Student: What is the target, and where does the binder sit?

Tutor: It is RsmD, a 16S rRNA guanine methyltransferase from Halobacteriovorax. The site is an exposed strand with neighbouring helices and loops. All structures and binding outcomes here are computed predictions, not measurements.

Student: The target sequence is: MSIKILGGLVKGQALLVPKGDLIRPTSVMLRRKIFDARQDLSGFHFVDLCAGSGAMGLEALSRGASSLKLIEPNAKVFALTKKNLSSILKFSKDLGTGELIRSDAFKFLQSFLISYKNFDQETQESTILFLDPPYELHQVYFDCLELILSSGYCGEVWIESDQQKGVKLSELEKMFPDSKVYRQGTSFILMVR

The starting minibinder is: DDLDDVYVEIYVIDPDGNVVVIIFFRLSNALDDINFDKYPPGSEVIIRFYRGDDLLAEIKLRL

The two are predicted to dock like this:
């Protein structure tokens, strides 16, 4: 069972998904909605904090992102993420650079945000952090988002959650009042620019 | 020859034998500043050079 890159340099390339996981049509449609709004990521640096199969991060890379970081703590999922990243890189020489890191999102963010302060302003503003932990892990959402808010981070933040299982949109909108929302079913992505 | 279609995979393997980081780039767009100092002593680095599916070269280092 696989999902596909929706557009960009490697449109149509298949991505493996973890065994036993359902391919949720809402996740595919959310990815389509956000990348219809953000069709070209040239000059951006995309960080997929909870990579899973890598679908969001690899889509960003296909849309021209200059660099991609995929963060995944689970050994079995990490191996699948590596297969997907390798597959993508073999089919186009025009893709940006990639890095796959075995870490949890919070630990990675602590180190990343220290390094981030030394980036030039253009790189800081062209960074996108994508946060999509398992919906039920509400503390992971709050720990990561509070760290981002307290760090002086000035790039974009994209947050995927669910009104039934996850941190509710109203709570996220309080943290990020100047944001856009993309919805599909009970799931949504909040884009903070 | 022509190095435009060569890509590089760099594997960082911790002392327990687990792959913890993989870095990918095209050789023509080489990364200048890859810092390995943050990884524990006893870690291994494997650098693989590919053209399509063909492994052209492999370098192994121990930190």
């Amino acid at each position: 069972m696989s999902i596909k890159i929706l557009g960009g340099l490697v449109k149509g390339q298949a991505l493996l998904v973890p065994k036993g996981d359902l391919i949720r049509p809402t996740s595919v449609m959310l990815r389509r909605k956000i990348f219809d709004a953000r069709q070209d990521l040239s000059g951006f640096h995309f960080v997929d904090l909870c990579a899973g199969s890598g679908a969001m991060g690899l889509e960003a890379l296909s849309r021209g992102a200059s660099s991609l970081k995929l963060i995944e703590p689970n050994a079995k999922v990490f191996a699948l993420t590596k297969k997907n990243l390798s597959s993508i890189l073999k089919f186009s020489k025009d893709l940006g650079t990639g890095e796959l890191i075995r870490s949890d999102a919070f630990k990675f963010l602590q180190s990343f945000l220290i390094s981030y302060k030394n980036f030039d302003q253009e790189t800081q503003e062209s960074t996108i952090l994508f946060l999509d932990p398992p919906y039920e892990l509400h503390q992971v959402y709050f720990d990561c988002l509070e760290l981002i808010l307290s760090s002086g981070y000035c790039g974009e933040v994209w947050i995927e959650s669910d009104q039934q299982k996850g941190v509710k949109l109203s709570e996220l909108e309080k943290m990020f009042p100047d944001s856009k929302v993309y919805r599909q079913g009970t799931s949504f992505i909040l884009m903070v620019r | 020859d022509d190095l435009d279609d060569v890509y590089v995979e760099i594997y960082v393997i911790d002392p327990d034998g687990n792959v913890v980081v993989i870095i990918f780039f095209r050789l023509s767009n080489a990364l200048d500043d890859i810092n390995f100092d943050k990884y524990p002593p006893g870690s291994e680095v494997i650098i693989r050079f590919y053209r399509g599916d063909d492994l052209l070269a492999e370098i192994k280092l121990r930190l």

How do I tell their residues apart?

Tutor: Mutations are always in the 63-residue binder, and every target residue we discuss is numbered above 63. Each design builds on, and is compared with, the best design so far.

Student: What does E9D do? The binder's Glu9 forms a salt bridge with the target's Lys82 and a hydrogen bond with Ser86.

Tutor: It is predicted to weaken binding, so Glu9 stays. No reliable pose emerges, but aspartate may be too short to reach those partners.

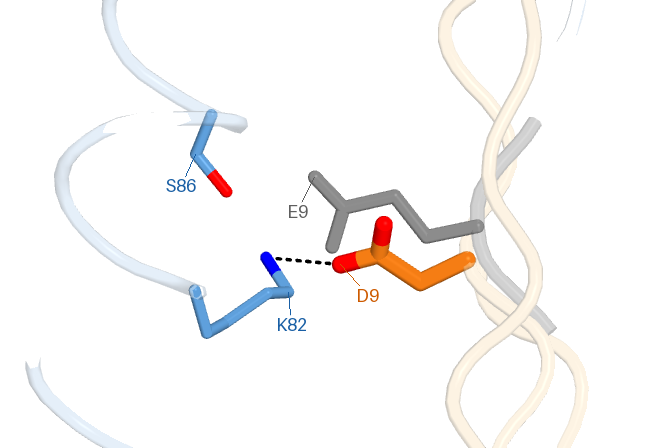
E9D near Lys82 and Ser86, with the old side chain gray, the new one orange and target residues blue. Each close-up shows one of several predicted models, with close polar atoms joined by dashes; the text follows the consensus of the predictions, so the two can differ.

Student: And V21G with R26W? Val21 rests against the target's Ile101, while Arg26 touches Lys93 and hydrogen-bonds to the Leu89 and Ser92 backbones.

Tutor: The pair is predicted to strengthen binding and is kept. Gly21 makes little contact. Trp26 retains the Leu89 bond and lies against Lys90, Ser92 and Lys93. Elsewhere, salt bridges to Lys82 and Lys90 disappear, and the binder's Lys38 gains one with Glu99. The broad indole may suit the lysines' hydrocarbon stems, though either mutation could be responsible.

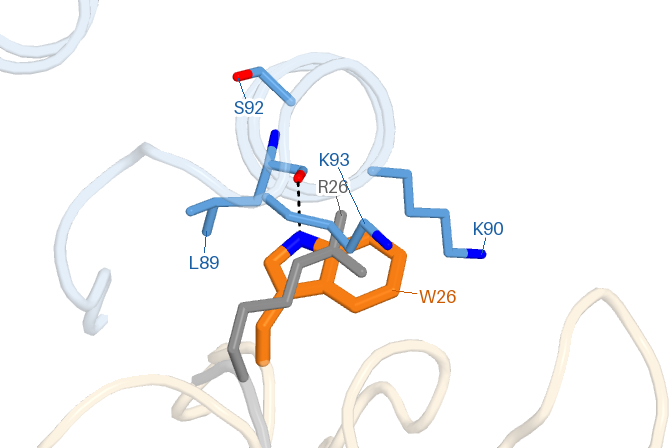
R26W beside the target's Leu89, Lys90, Ser92 and Lys93.

Student: What about Y7E with G21S? Tyr7 leans on the target's Leu89 and Lys90; Gly21 grazes Leu100 and Ile101.

Tutor: Predicted binding is about the same, and neither is kept. Glu7 hardly reaches Lys90. Ser21 hydrogen-bonds to Glu99, but the binder's Lys38 and Tyr39 lose their bonds to it, so the changes may cancel.

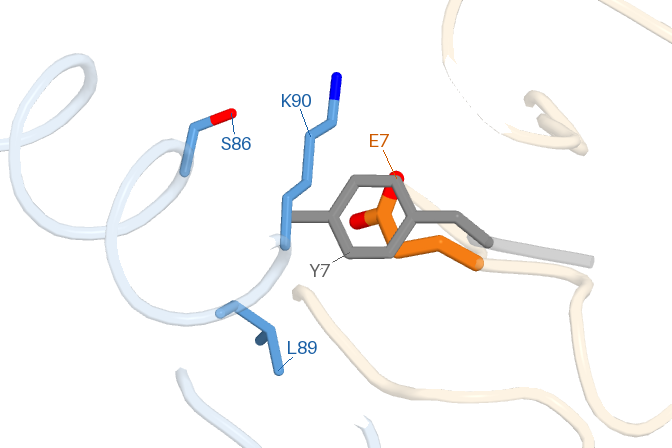
Y7E near the target's Ser86, Leu89 and Lys90.

Student: How does I22T fare? Ile22 sits against the target's Phe78 and Lys82, and its backbone pairs with Leu100.

Tutor: This design is predicted to weaken binding greatly and is dropped. Its pose is uncertain, but a hydroxyl is probably costly in this largely nonpolar spot.

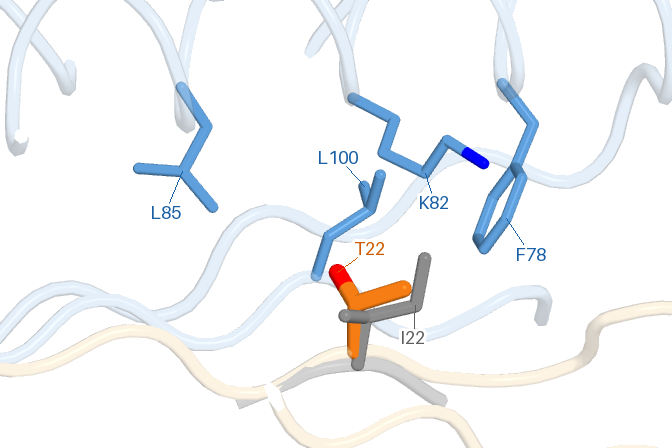
I22T among the target's Phe78, Lys82, Leu85 and Leu100.

Student: And I22V at that same spot, together with D33G? Asp33, in a binder loop, has no lasting target contact.

Tutor: Together they are predicted to strengthen binding, so both carry forward. Val22 keeps the Lys82 contact and Leu100 pairing, the binder's Phe24 regains Lys82, and Gly33 still has no steady partner. Valine may fit more easily, or glycine may relax the loop; their effects can't be separated.

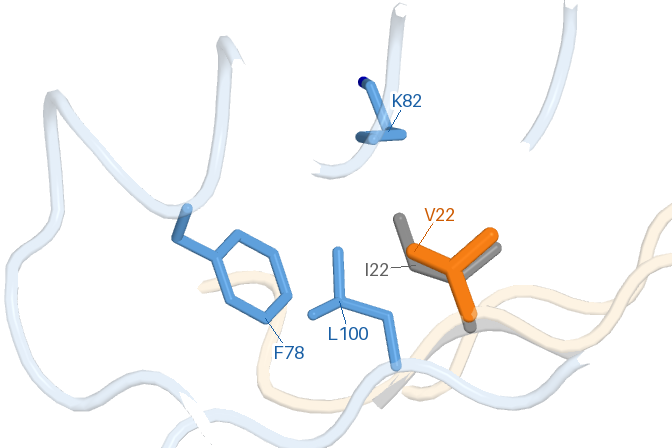
I22V beside the target's Phe78, Lys82 and Leu100.

Student: What of F24L with N29D? Phe24 covers the target helix at Lys82, Leu85, Ser86 and Leu89; Asn29 hydrogen-bonds to the Lys93 and Leu95 backbones.

Tutor: Predicted binding weakens sharply, and both are discarded. Leu24 keeps its backbone pairing with Gly98 but loses Lys82, and Asp29 loses both bonds. Leucine fills less space, and aspartate cannot donate hydrogen bonds to backbone carbonyls; either could matter.

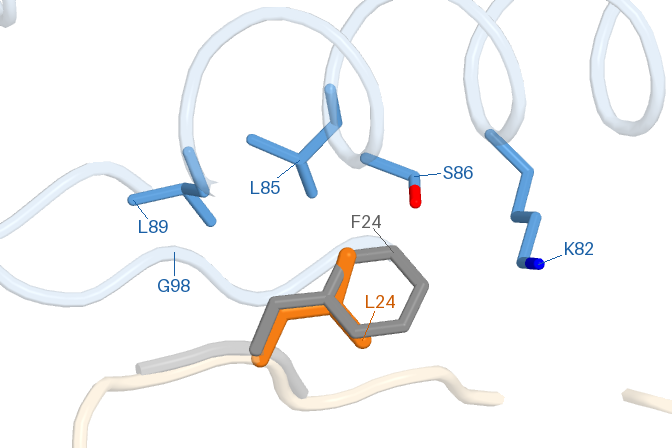
F24L with the target's Lys82, Leu85, Ser86, Leu89 and Gly98.

Student: And N18E with V20W? Asn18 skims the target's Arg102, and Val20 pairs with its backbone.

Tutor: They are predicted to weaken binding, so neither stays. Glu18 gains a salt bridge with Arg102 and Trp20 preserves the pairing, so the contacts don't explain the decline.

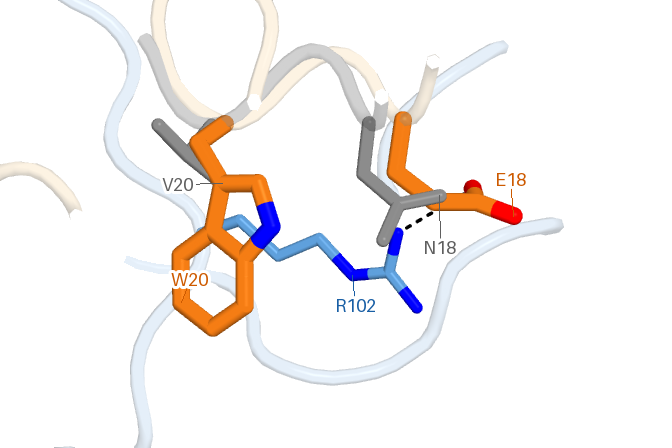
V20W and N18E beside the target's Arg102.

Student: What happens with K38I? Lys38, in the binder's loop, forms that salt bridge with Glu99 and touches Ile101 and Phe108.

Tutor: It is predicted to strengthen binding, giving a new best design so far. Ile38 rests on Ile101 without the bridge. This hydrophobic patch probably prefers a nonpolar neighbour.

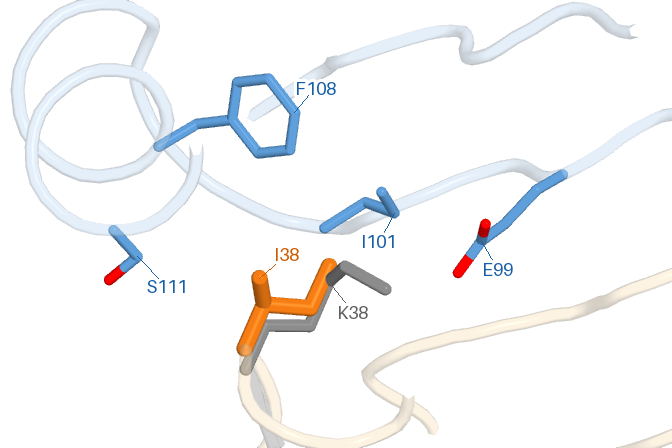
K38I near the target's Glu99, Ile101, Phe108 and Ser111.

Student: And A30G? Ala30 is a loop residue with no stable target partner.

Tutor: The prediction is stronger binding, and the mutation is kept. Gly30 only brushes the target's Thr97, but the binder's Asp32 and Gly33 gain backbone hydrogen bonds to Thr97 and Lys69 respectively, and Ile34 meets Thr97. Glycine's flexibility may let the loop settle closer.

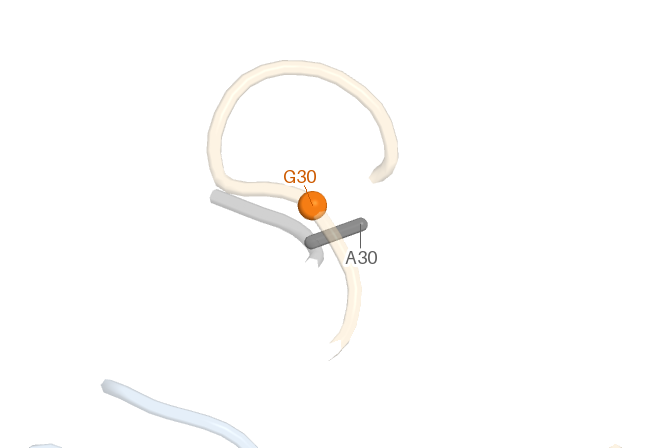
A30G, with no target residue near enough to draw.

Student: What does Y7V do? Tyr7, on the binder's first strand, still contacts Leu89 and Lys90.

Tutor: Valine is predicted to strengthen binding and carries forward. It keeps Lys90, while the binder's Trp26 now packs against Leu89. Removing the ring may give the tryptophan room, although glutamate here, alongside G21S, brings no net gain.

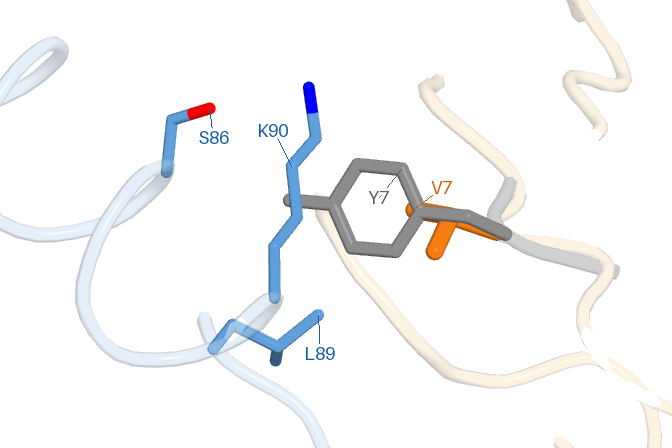
Y7V near the target's Ser86, Leu89 and Lys90.

Student: How about L31F? Leu31 only grazes the target's Thr97.

Tutor: It is predicted to weaken binding substantially, so Leu31 remains. Phe31 presses on Thr97, but the backbone bonds from Asp32 and Gly33 vanish, as does the bond from the binder's Tyr11 to Lys82. The ring probably displaces the loop.

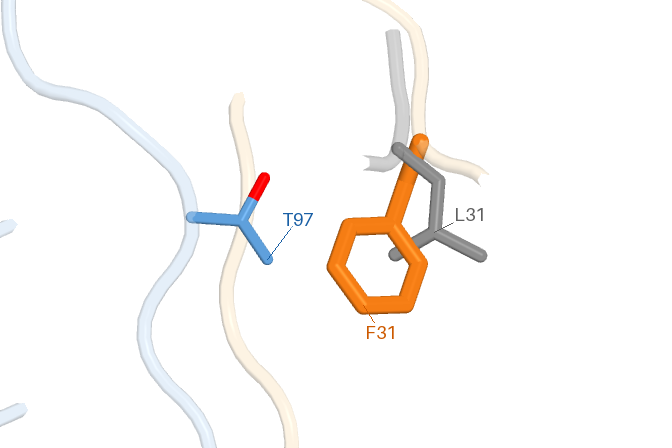
L31F beside the target's Thr97.

Student: And V22F? Val22 now touches the target's Phe78 and Lys82.

Tutor: Much weaker binding is predicted, and valine stays. Phe22 still pairs with Leu100 and contacts Lys82, Leu85 and Ser86, but the binder's Phe24 loses Lys82, while Val7 and Glu9 lose Lys90. The ring seems to crowd into Phe24's space.

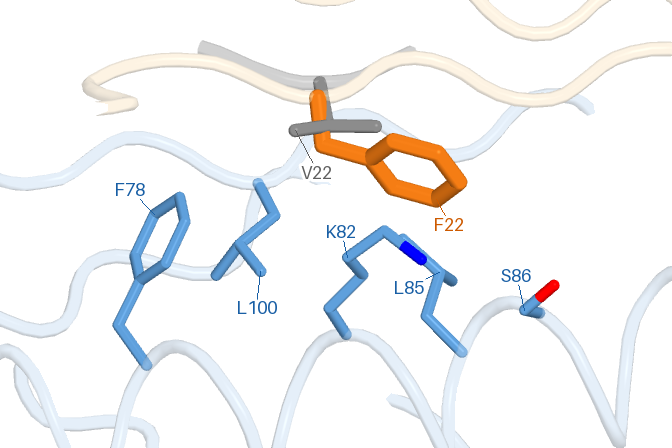
V22F among the target's Phe78, Lys82, Leu85, Ser86 and Leu100.

Student: What about W26Y? Trp26 spans the target's Leu89, Lys90, Ser92 and Lys93, hydrogen-bonding to the Leu89 and Ser92 backbones.

Tutor: The swap is predicted to weaken binding greatly and is dropped. Tyr26 loses the Lys90 contact and the Ser92 bond, and salt bridges to both lysines disappear. Tyrosine probably cannot match the indole's breadth and bonding geometry.

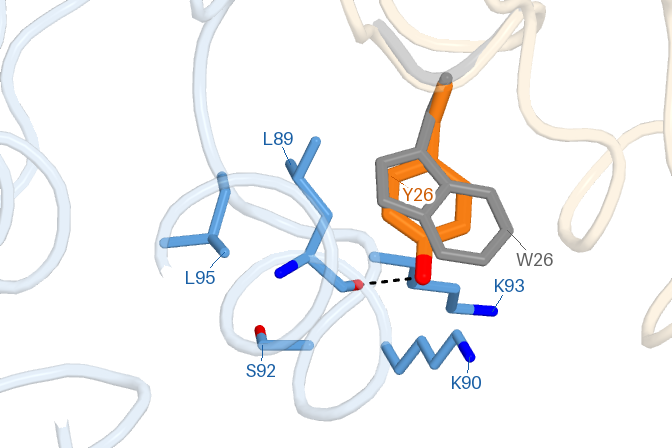
W26Y with the target's Leu89, Lys90, Ser92, Lys93 and Leu95.

Student: And D37T? Asp37 lightly touches the target's Ser115.

Tutor: Predicted binding is essentially unchanged, so Asp37 stays. Thr37 is just as peripheral, which may explain this, although the binder's Ile38 loses contact with Phe108 and Ser111.

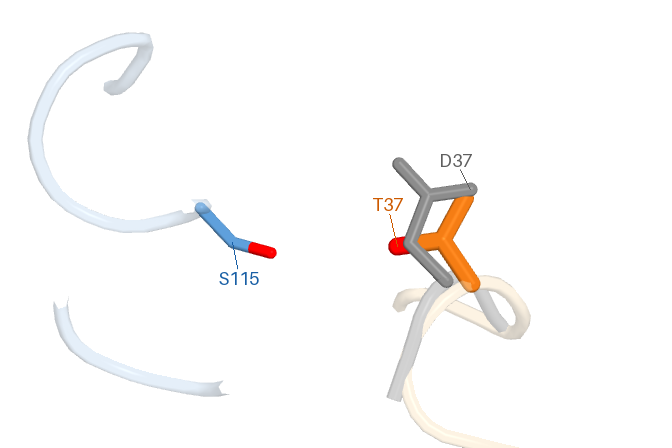
D37T near the target's Ser115.

Student: What does G21N do? Gly21 has only a glancing contact with the target's Leu100.

Tutor: It is predicted to weaken binding severely, so glycine remains. Asn21 lies against Glu99 and hydrogen-bonds to it, but the binder's Asp5, Val22 and Asp32 lose their links to Lys93, Lys82 and Thr97 respectively. Asparagine may shift the binder more than the smaller serine does.

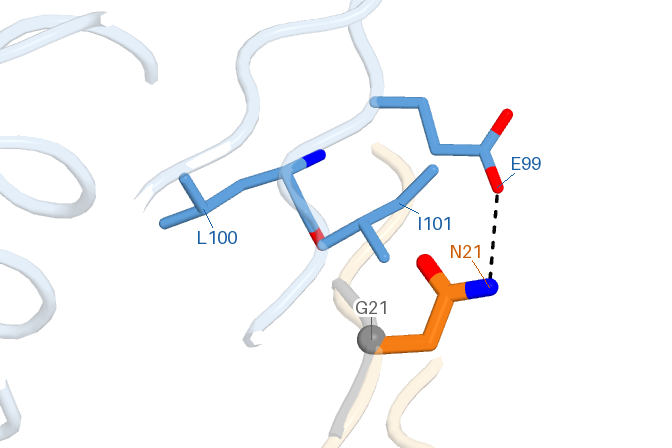
G21N beside the target's Glu99, Leu100 and Ile101.

Student: And I34V? Ile34 rests against the target's Thr97 and Glu99.

Tutor: This mutation is predicted to strengthen binding and is kept. Val34 retains only Glu99, but the binder's Asn35 reaches Phe119 and Asp37 hydrogen-bonds to Ser115. A smaller side chain may let the loop approach them.

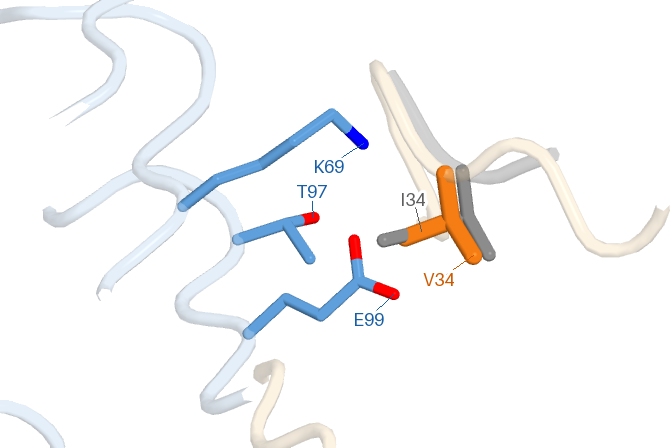
I34V near the target's Lys69, Thr97 and Glu99.

Student: Which design is best overall?

Tutor: The one combining Y7V, V21G, I22V, R26W, A30G, D33G, I34V and K38I. It is predicted to bind far more strongly than the start, with a confidently modelled interface. Its sequence is: DDLDDVVVEIYVIDPDGNVVGVIFFWLSNGLDGVNFDIYPPGSEVIIRFYRGDDLLAEIKLRL

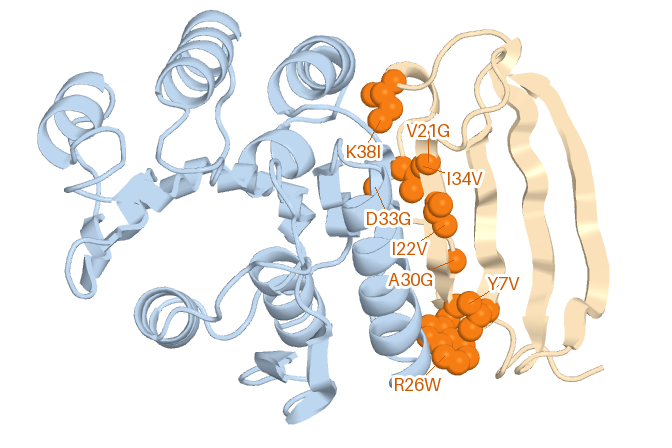
The final complex, with the target pale blue, the binder pale orange and side chains that differ from the start as orange spheres.

Student: So what does this target want from a binder?

Tutor: The predictions favor a strand whose positions 20, 22 and 24 pair with the backbones of the target's Arg102, Leu100 and Gly98. They favor a compact hydrophobic residue at 22 and phenylalanine at 24 against the helix, and tryptophan at 26 with a small neighbour at 7. Around these, the binder's Asp5 and Glu9 form salt bridges with Lys93 and Lys90, and Asn29 bonds to the target's backbone. In the binder's loop, they favor glycine at 30 and perhaps 33, valine at 34 and nonpolar isoleucine at 38.

They disfavor a polar or aromatic residue at 22, asparagine at 21, tyrosine at 26, phenylalanine at 31 and a shorter acid at 9. Judge any new contact by what it costs the rest of the modelled interface.